# Designing a minibinder against ScpB

The target is ScpB, a subunit of the SMC-Scp complex from Acetobacter.

Target sequence: MADILLQTIRLAEALLFRGPGVVPATTLARALGPDVDISAVMQVVAERTSGLGFELVPVGDGWMFRTAADPGEALLTAT

Starting binder: DDFDLKEIEFRYLKKDIPVETVLRFIDWLKDLFGAELVSVEDEGDYMVVTLEAKALNAIIVAEFLAGMVEKAGGSDDYTVKVPGGYTINS

All structures and binding outcomes here are computed predictions, and none has been measured.

## The two binder helices

The first step is T21V+F25P+D31N+G67T. In the binder's first helix, Thr21 rests on target Leu52, Phe25 on target Phe17, Leu52 and Phe54, and Asp31 forms salt bridges with target Arg10 and Arg48. Gly67, in the second helix, grazes target Phe17. The model suggests that these edits leave affinity far lower than before, with no reliable placement of the binder. Proline probably disrupts the helix and asparagine gives up a complementary charge, but their effects cannot be separated.

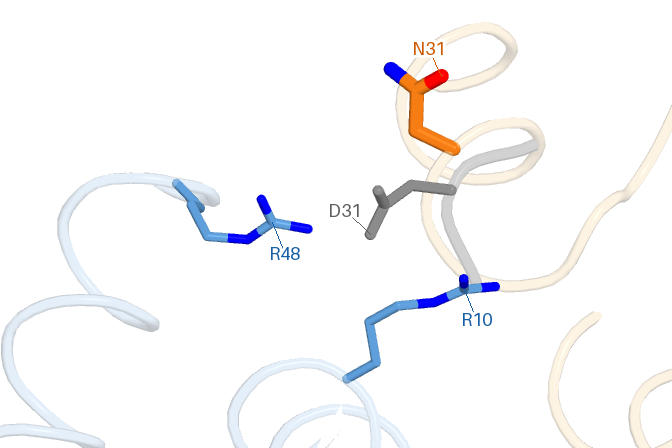
D31N near target Arg10 and Arg48, with the old side chain gray, the new one orange and target residues blue. Only one of the repeated predictions is pictured each time, with dashes for its possible hydrogen bonds; the text follows the consensus of the predictions, so the two can differ.

Next comes R24S+W28H+F64L+A72T. Binder Trp28 hydrogen-bonds to target Glu13 and packs against it and Phe17, Thr49, Leu52 and Phe54. Binder Phe64 covers target Ala14, Phe17 and Arg18, while Arg24 and Ala72 make only glancing contact. Put simply, the binder is predicted to stick much less tightly. No dependable pose emerges, plausibly because shrinking both aromatics leaves the hydrophobic patch poorly covered.

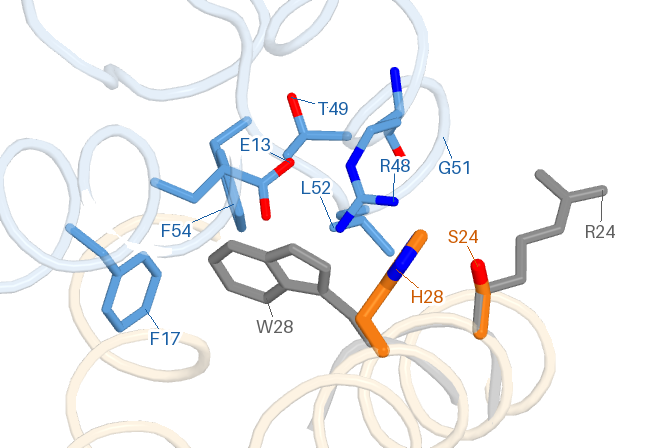
W28H and R24S laid onto the earlier pose, with target Glu13, Phe17, Thr49, Leu52 and Phe54 among the residues drawn.

E9K+E70K reverses two binder charges. Glu9, on a strand, has no lasting target contact, and Glu70 just reaches target Thr67. If these edits are introduced, binding is expected to weaken greatly. The model cannot settle on a complex, and the original contacts do not explain why.

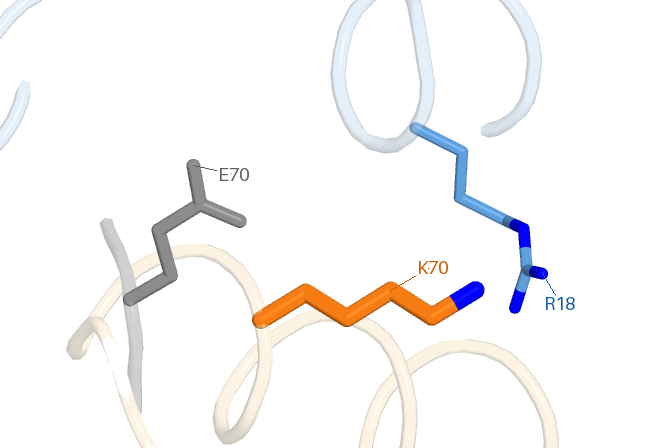
E70K with target Arg18.

V40S+A66P changes a strand residue and a second-helix residue, neither in steady contact with the target. The pair renders the binder neither more nor less potent in the prediction. The new residues also stay clear of the target, and even the helical proline seems tolerated. The starting binder remains the best design so far.

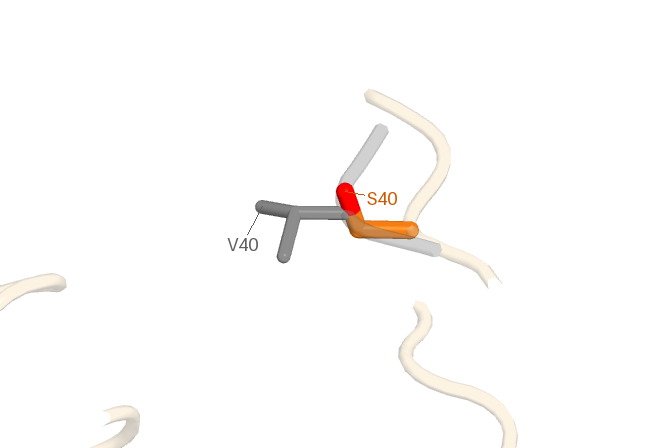
V40S, with no target residue close enough to draw.

## The arginines and the Phe17 patch

D31F+E63L replaces the binder acids that pair with target arginines, Asp31 with Arg10 and Arg48, and Glu63 with Arg18. The model suggests that affinity ends up lower than before. Phe31 keeps the backbone hydrogen bond to Arg10 and packs on target Leu6, Ile9, Arg10 and Arg48, while Leu63 hardly reaches Arg18. The added packing apparently fails to repay the lost salt bridges.

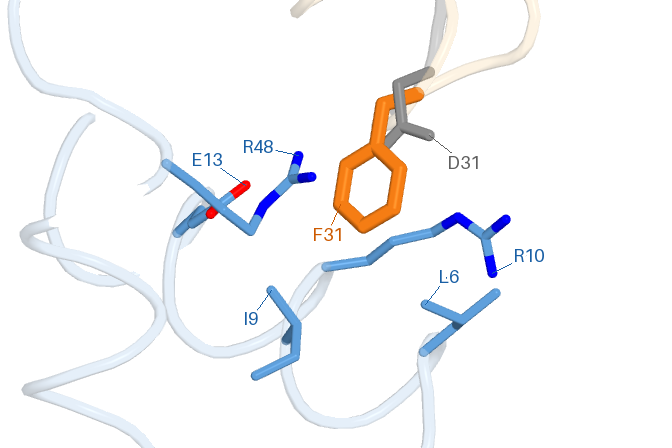
D31F among target Leu6, Ile9, Arg10, Glu13 and Arg48.

In F25Y+L32M+A72Y+G73Q, binder Phe25 starts on the Phe17 patch and Leu32 against target Arg10, while Ala72 and Gly73 brush target Thr67. Put simply, the modelled binder sticks far less tightly, and its position becomes uncertain. The Tyr25 hydroxyl may suit its nonpolar surroundings poorly, though added bulk at 72 and 73 could also interfere.

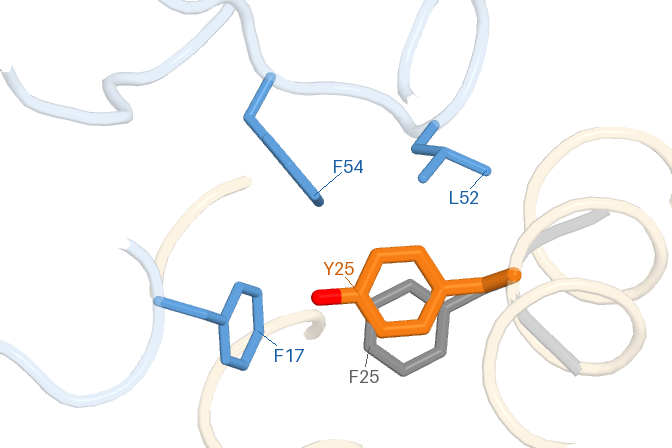
F25Y laid onto the earlier pose, against target Phe17, Leu52 and Phe54.

R24L+F25Y+L32F revisits binder Phe25 and Leu32, and also replaces Arg24, which skims target Gly51 and Leu52. If these edits go in, predicted binding weakens sharply, again without a credible pose. Tyr25 is shared with the previous step, but so is the loss of Leu32, and either could be responsible.

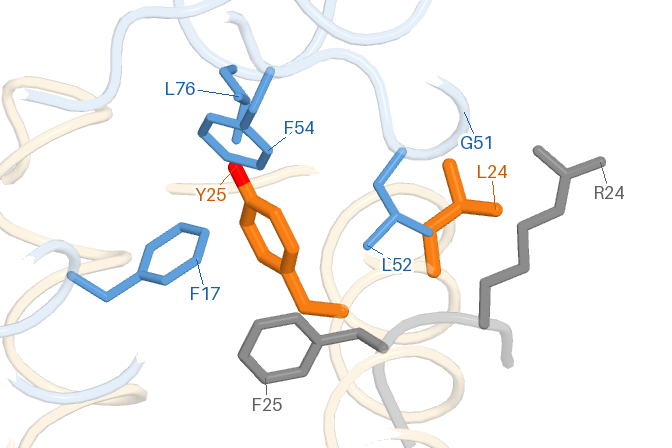
F25Y and R24L near target Phe17, Gly51, Leu52, Phe54 and Leu76.

L32A+F64Q changes the binder leucine on target Arg10 and the phenylalanine over target Ala14, Phe17 and Arg18. This renders the binder much less potent in the model, which finds no convincing arrangement. A shorter side chain at one site and a polar amide at the other probably strip packing from both helices.

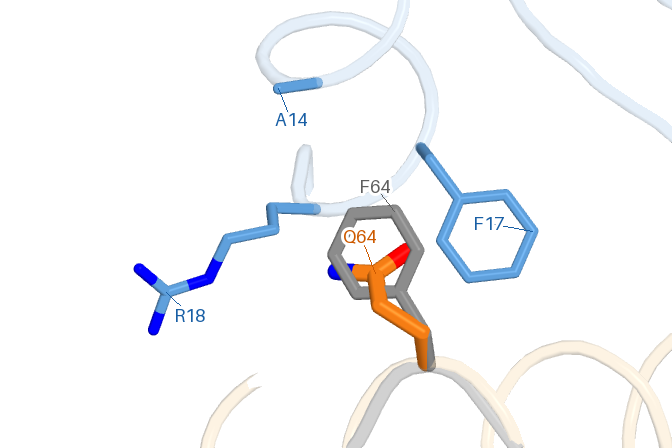
F64Q laid onto the earlier pose, beside target Ala14, Phe17 and Arg18.

## The Leu52 loop and the supporting strands

The next step is R24K+V38I+L51V+M68F. Binder Arg24 skims target Gly51 and Leu52, Met68 grazes target Phe17, and the strand residues Val38 and Leu51 have no steady target contact. The model suggests that affinity is higher than before, and this becomes the best design so far. Lys24 keeps the same light touch, while Phe68 lightly meets target Leu52 and Phe54 as well as Phe17. Its ring may fill out the hydrophobic surface, but the strand edits could matter too.

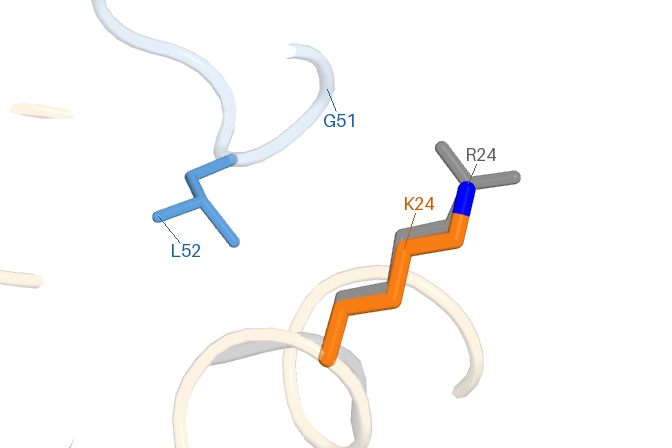
R24K beside target Gly51 and Leu52.

V22T+V49L alters two binder valines, in the first helix and a strand, neither engaging the target. Put simply, the binder is predicted to stick more tightly, and both edits are carried forward. Neither new residue gains a contact, so any benefit is presumably indirect, perhaps through the way the helices sit on the strands.

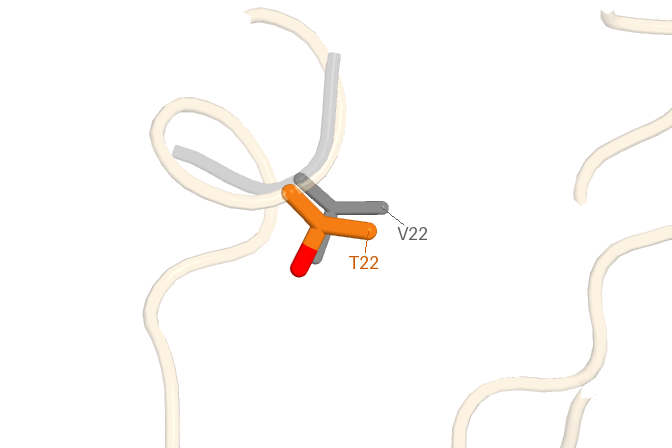
V22T, with no target residue within drawing range.

T21Q+F25V+L32R changes the binder residues lying on target Leu52, on Phe17 and Phe54, and on Arg10, respectively. If these edits are introduced, binding is expected to weaken severely. No trustworthy pose remains. Valine cannot reach as far as phenylalanine, and Arg32 would bring a positive charge up against target Arg10, so both are plausible causes.

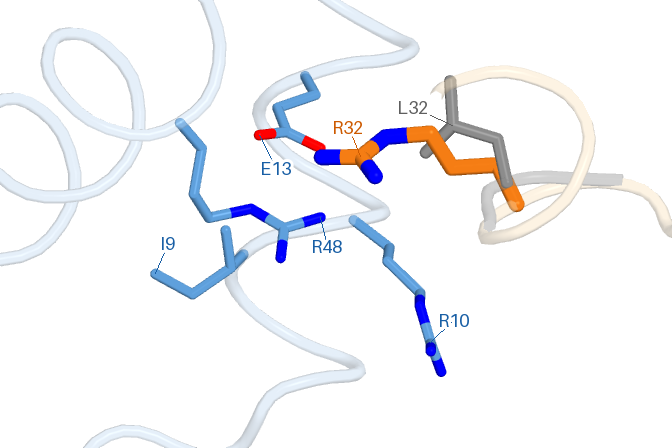
L32R laid onto the earlier pose, near target Ile9, Arg10, Glu13 and Arg48.

In L49V+K54L+F68Y, binder Leu49 and Lys54 are strand residues without steady target contacts, and Phe68 lightly touches the Phe17 patch. The combination renders the binder less potent by prediction. Tyr68 hydrogen-bonds to the backbone of target Leu52 and packs on Phe54, but binder Ala72 loses the packing it had on target Gly53. The hydroxyl may shift the helix, although undoing V49L could equally account for the decline.

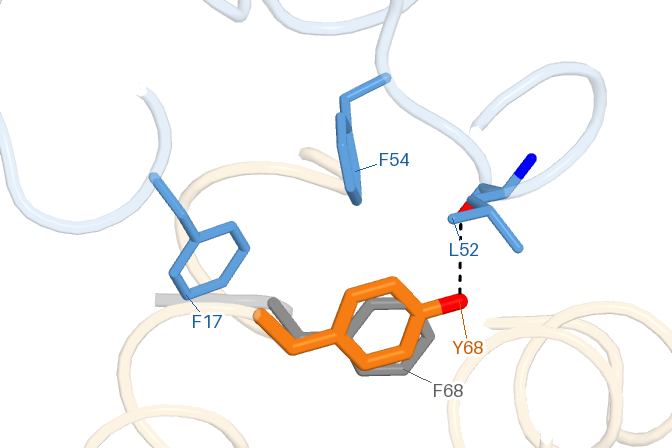
F68Y with target Phe17, Leu52 and Phe54.

## Around target Phe65 and Thr67

L32F+F64M+K71R involves binder Leu32 on target Arg10, Phe64 over target Ala14, Phe17 and Arg18, and Lys71. That lysine lies along target Phe17, Phe54 and Phe65 and makes a backbone hydrogen bond with Thr67. The model suggests that affinity falls far below that of the best design so far, with no secure pose. Each edit keeps the residue's broad chemical character, which hints that shape matters at one or more of these sites.

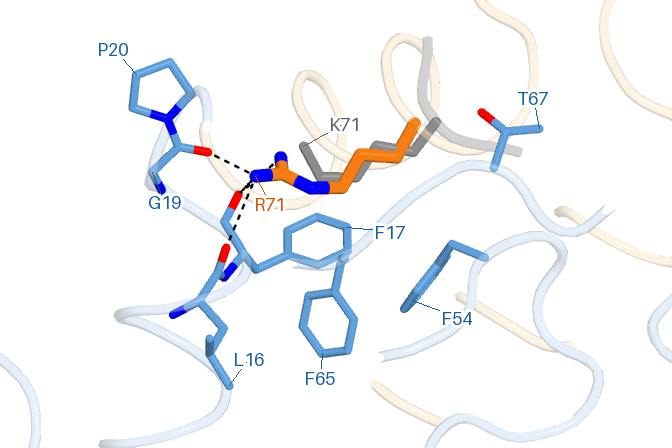
K71R with target residues including Phe17, Phe54, Phe65 and Thr67.

K24L+F25Y+G67Y+E70A replaces binder Phe25, packed on target Phe17 and Phe54, along with three light contacts: Lys24 by the Leu52 loop, Gly67 by target Phe17 and Glu70 by target Thr67. Put simply, the binder is expected to stick much less tightly, and it cannot be placed reliably. Tyr25 now accompanies a large loss with Leu32 intact, though a tyrosine in place of Gly67 could itself crowd the interface.

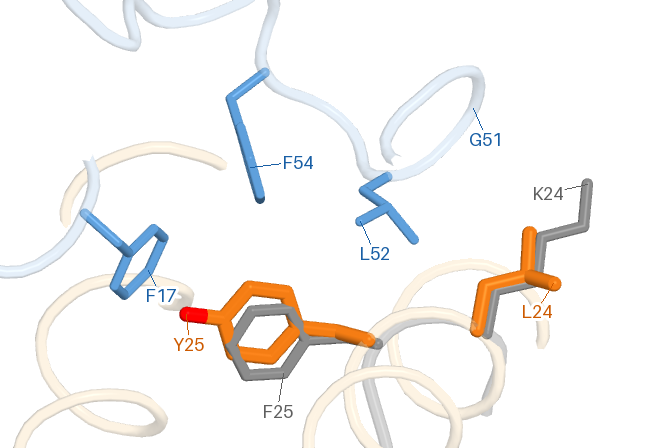
F25Y and K24L laid onto the earlier pose, near target Phe17, Gly51, Leu52 and Phe54.

## The binder's outer positions and the rim

T50K+K54L changes two residues on one binder strand, neither in steady contact with the target. If both are introduced, predicted binding stays about the same, and they are not kept. No contact appears. The result makes K54L a less likely cause of the decline seen with L49V+K54L+F68Y.

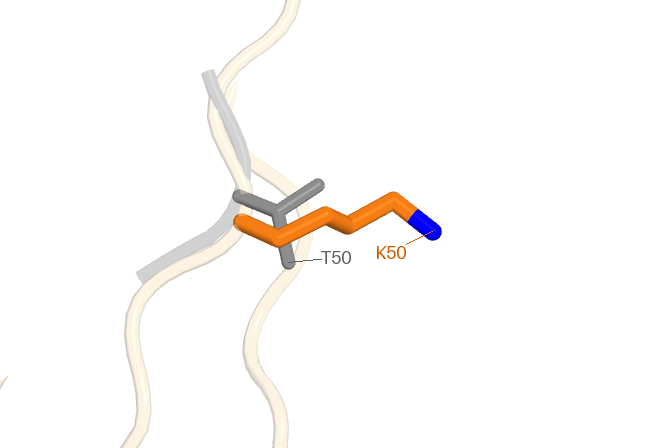
T50K, with no target residue near enough to show.

In L5P+K24R+T79K+P83D, only binder Lys24 starts in touch with the target, brushing Gly51 and Leu52. These edits render the binder neither more nor less potent in the model and are set aside. Arg24 hydrogen-bonds to the backbone of target Gly51, and the others make no lasting contact. A hydrogen bond at the rim may gain little because water competes for it.

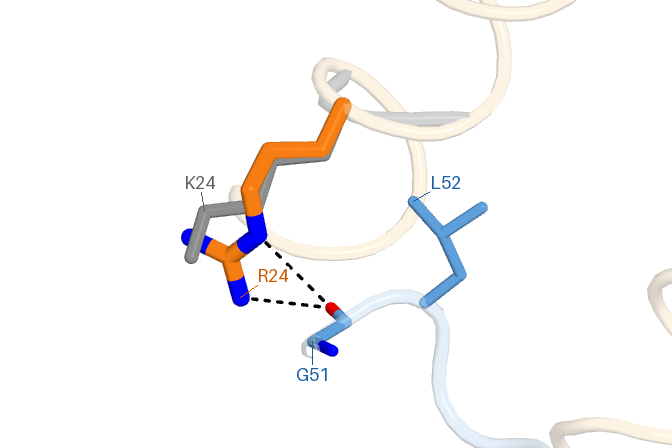
K24R next to target Gly51 and Leu52.

K24Q+I60L+F64L+F68H alters binder Ile60, which packs on target Arg18, together with Phe64 and Phe68 around target Phe17 and Lys24 at the rim. The model suggests that affinity is left much lower than before, and the pose is unresolved. As with the earlier F64L, losing the ring is a reasonable suspect, possibly compounded by a more polar residue at 68.

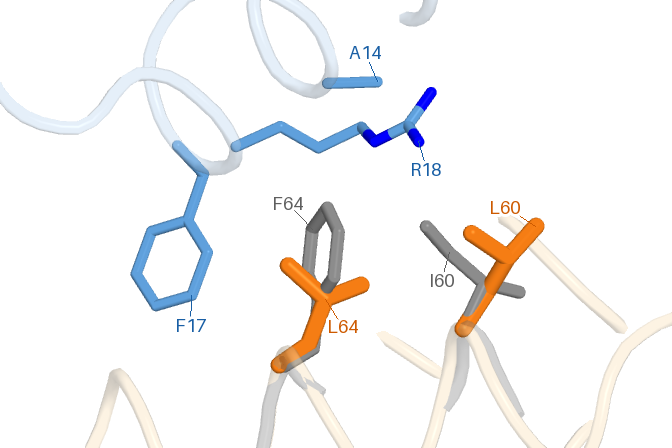
F64L and I60L laid onto the earlier pose, by target Ala14, Phe17 and Arg18.

D1S+E9K+T50K changes the binder's first residue and two strand residues, none steadily touching the target. Put simply, the binder is predicted to stick more tightly, making this the best design so far. The new residues form no contacts either, so the gain is unexplained, though the overall charge does become more positive. Since E9K is tolerated here, E70K looks the likelier cause of the loss with E9K+E70K, allowing for the different background.

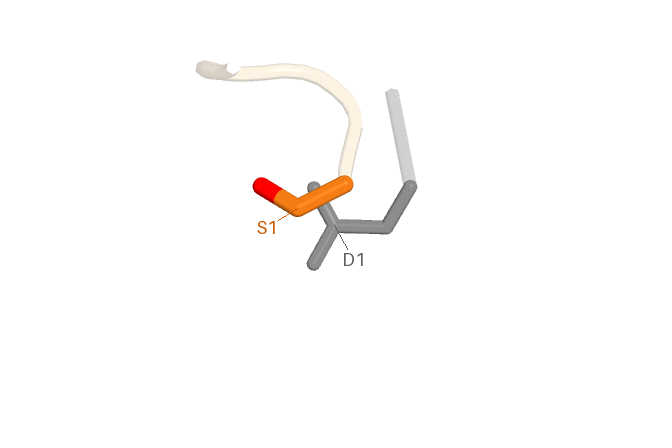
D1S, with no target residue close enough to appear.

## Arg10 and the aromatic surface

L32I+F64M+K71E replaces binder Leu32 on target Arg10, Phe64 on target Ala14 and Phe17, and Lys71 along target Phe17, Phe54 and Phe65. If these edits are made, binding is expected to weaken greatly, with no well-defined complex. Glutamate lacks lysine's long aliphatic stretch and reverses its charge. However, the variant carrying K71R also had F64M and lost Leu32, so position 71 cannot be singled out.

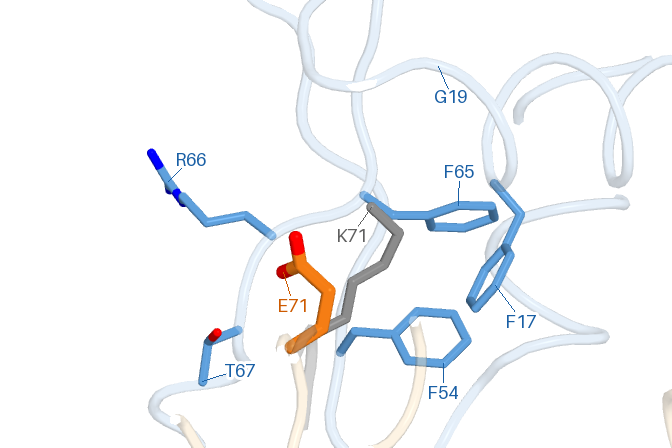
K71E with target Phe17, Gly19, Phe54, Phe65, Arg66 and Thr67.

## What the target asks of a binder

The best design overall carries D1S+E9K+V22T+R24K+V38I+V49L+T50K+L51V+M68F. It is predicted to bind far better than the starting binder, with a confidently modelled interface.

Final binder: SDFDLKEIKFRYLKKDIPVETTLKFIDWLKDLFGAELISVEDEGDYMVLKVEAKALNAIIVAEFLAGFVEKAGGSDDYTVKVPGGYTINS

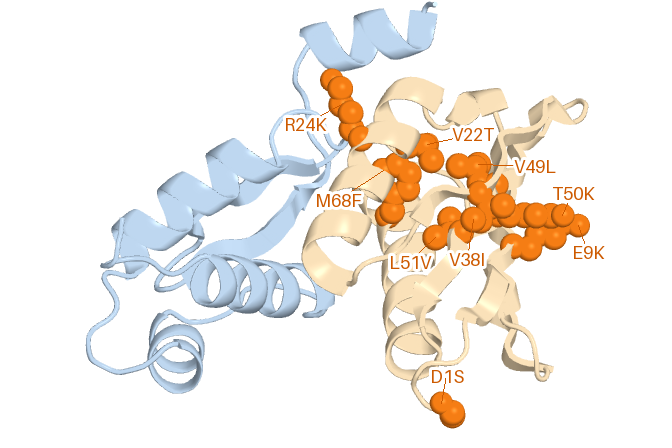
The final complex, with the target pale blue, the binder pale orange and side chains that differ from the start as orange spheres.

The predictions favor covering target Phe17 and its neighbors with aromatic side chains: binder Phe25, Trp28 and Phe64, with Phe68 alongside. Trp28 also supplies a hydrogen bond to target Glu13, and the long chain of binder Lys71 lies across target Phe17, Phe54 and Phe65.

At the target's arginines, the model favors acids backed by aliphatic packing: binder Asp31 and Leu32 at Arg10, with Asp31 also reaching Arg48, and binder Glu63 and Ile60 at Arg18. Binder Pro18, Thr21 and Ala72 complete the rim against target Leu76, Leu52 and Gly53, respectively. Either lysine or arginine seems to suit binder position 24.

The predictions argue against shrinking the central aromatics, adding a hydroxyl at 25, removing the salt bridges or replacing Glu70. Every variant that altered binder Phe25, Trp28, Leu32, Phe64 or Lys71 lost its pose, although always with other edits present. What they favor is keeping those contacts intact and varying the residues beside and behind them.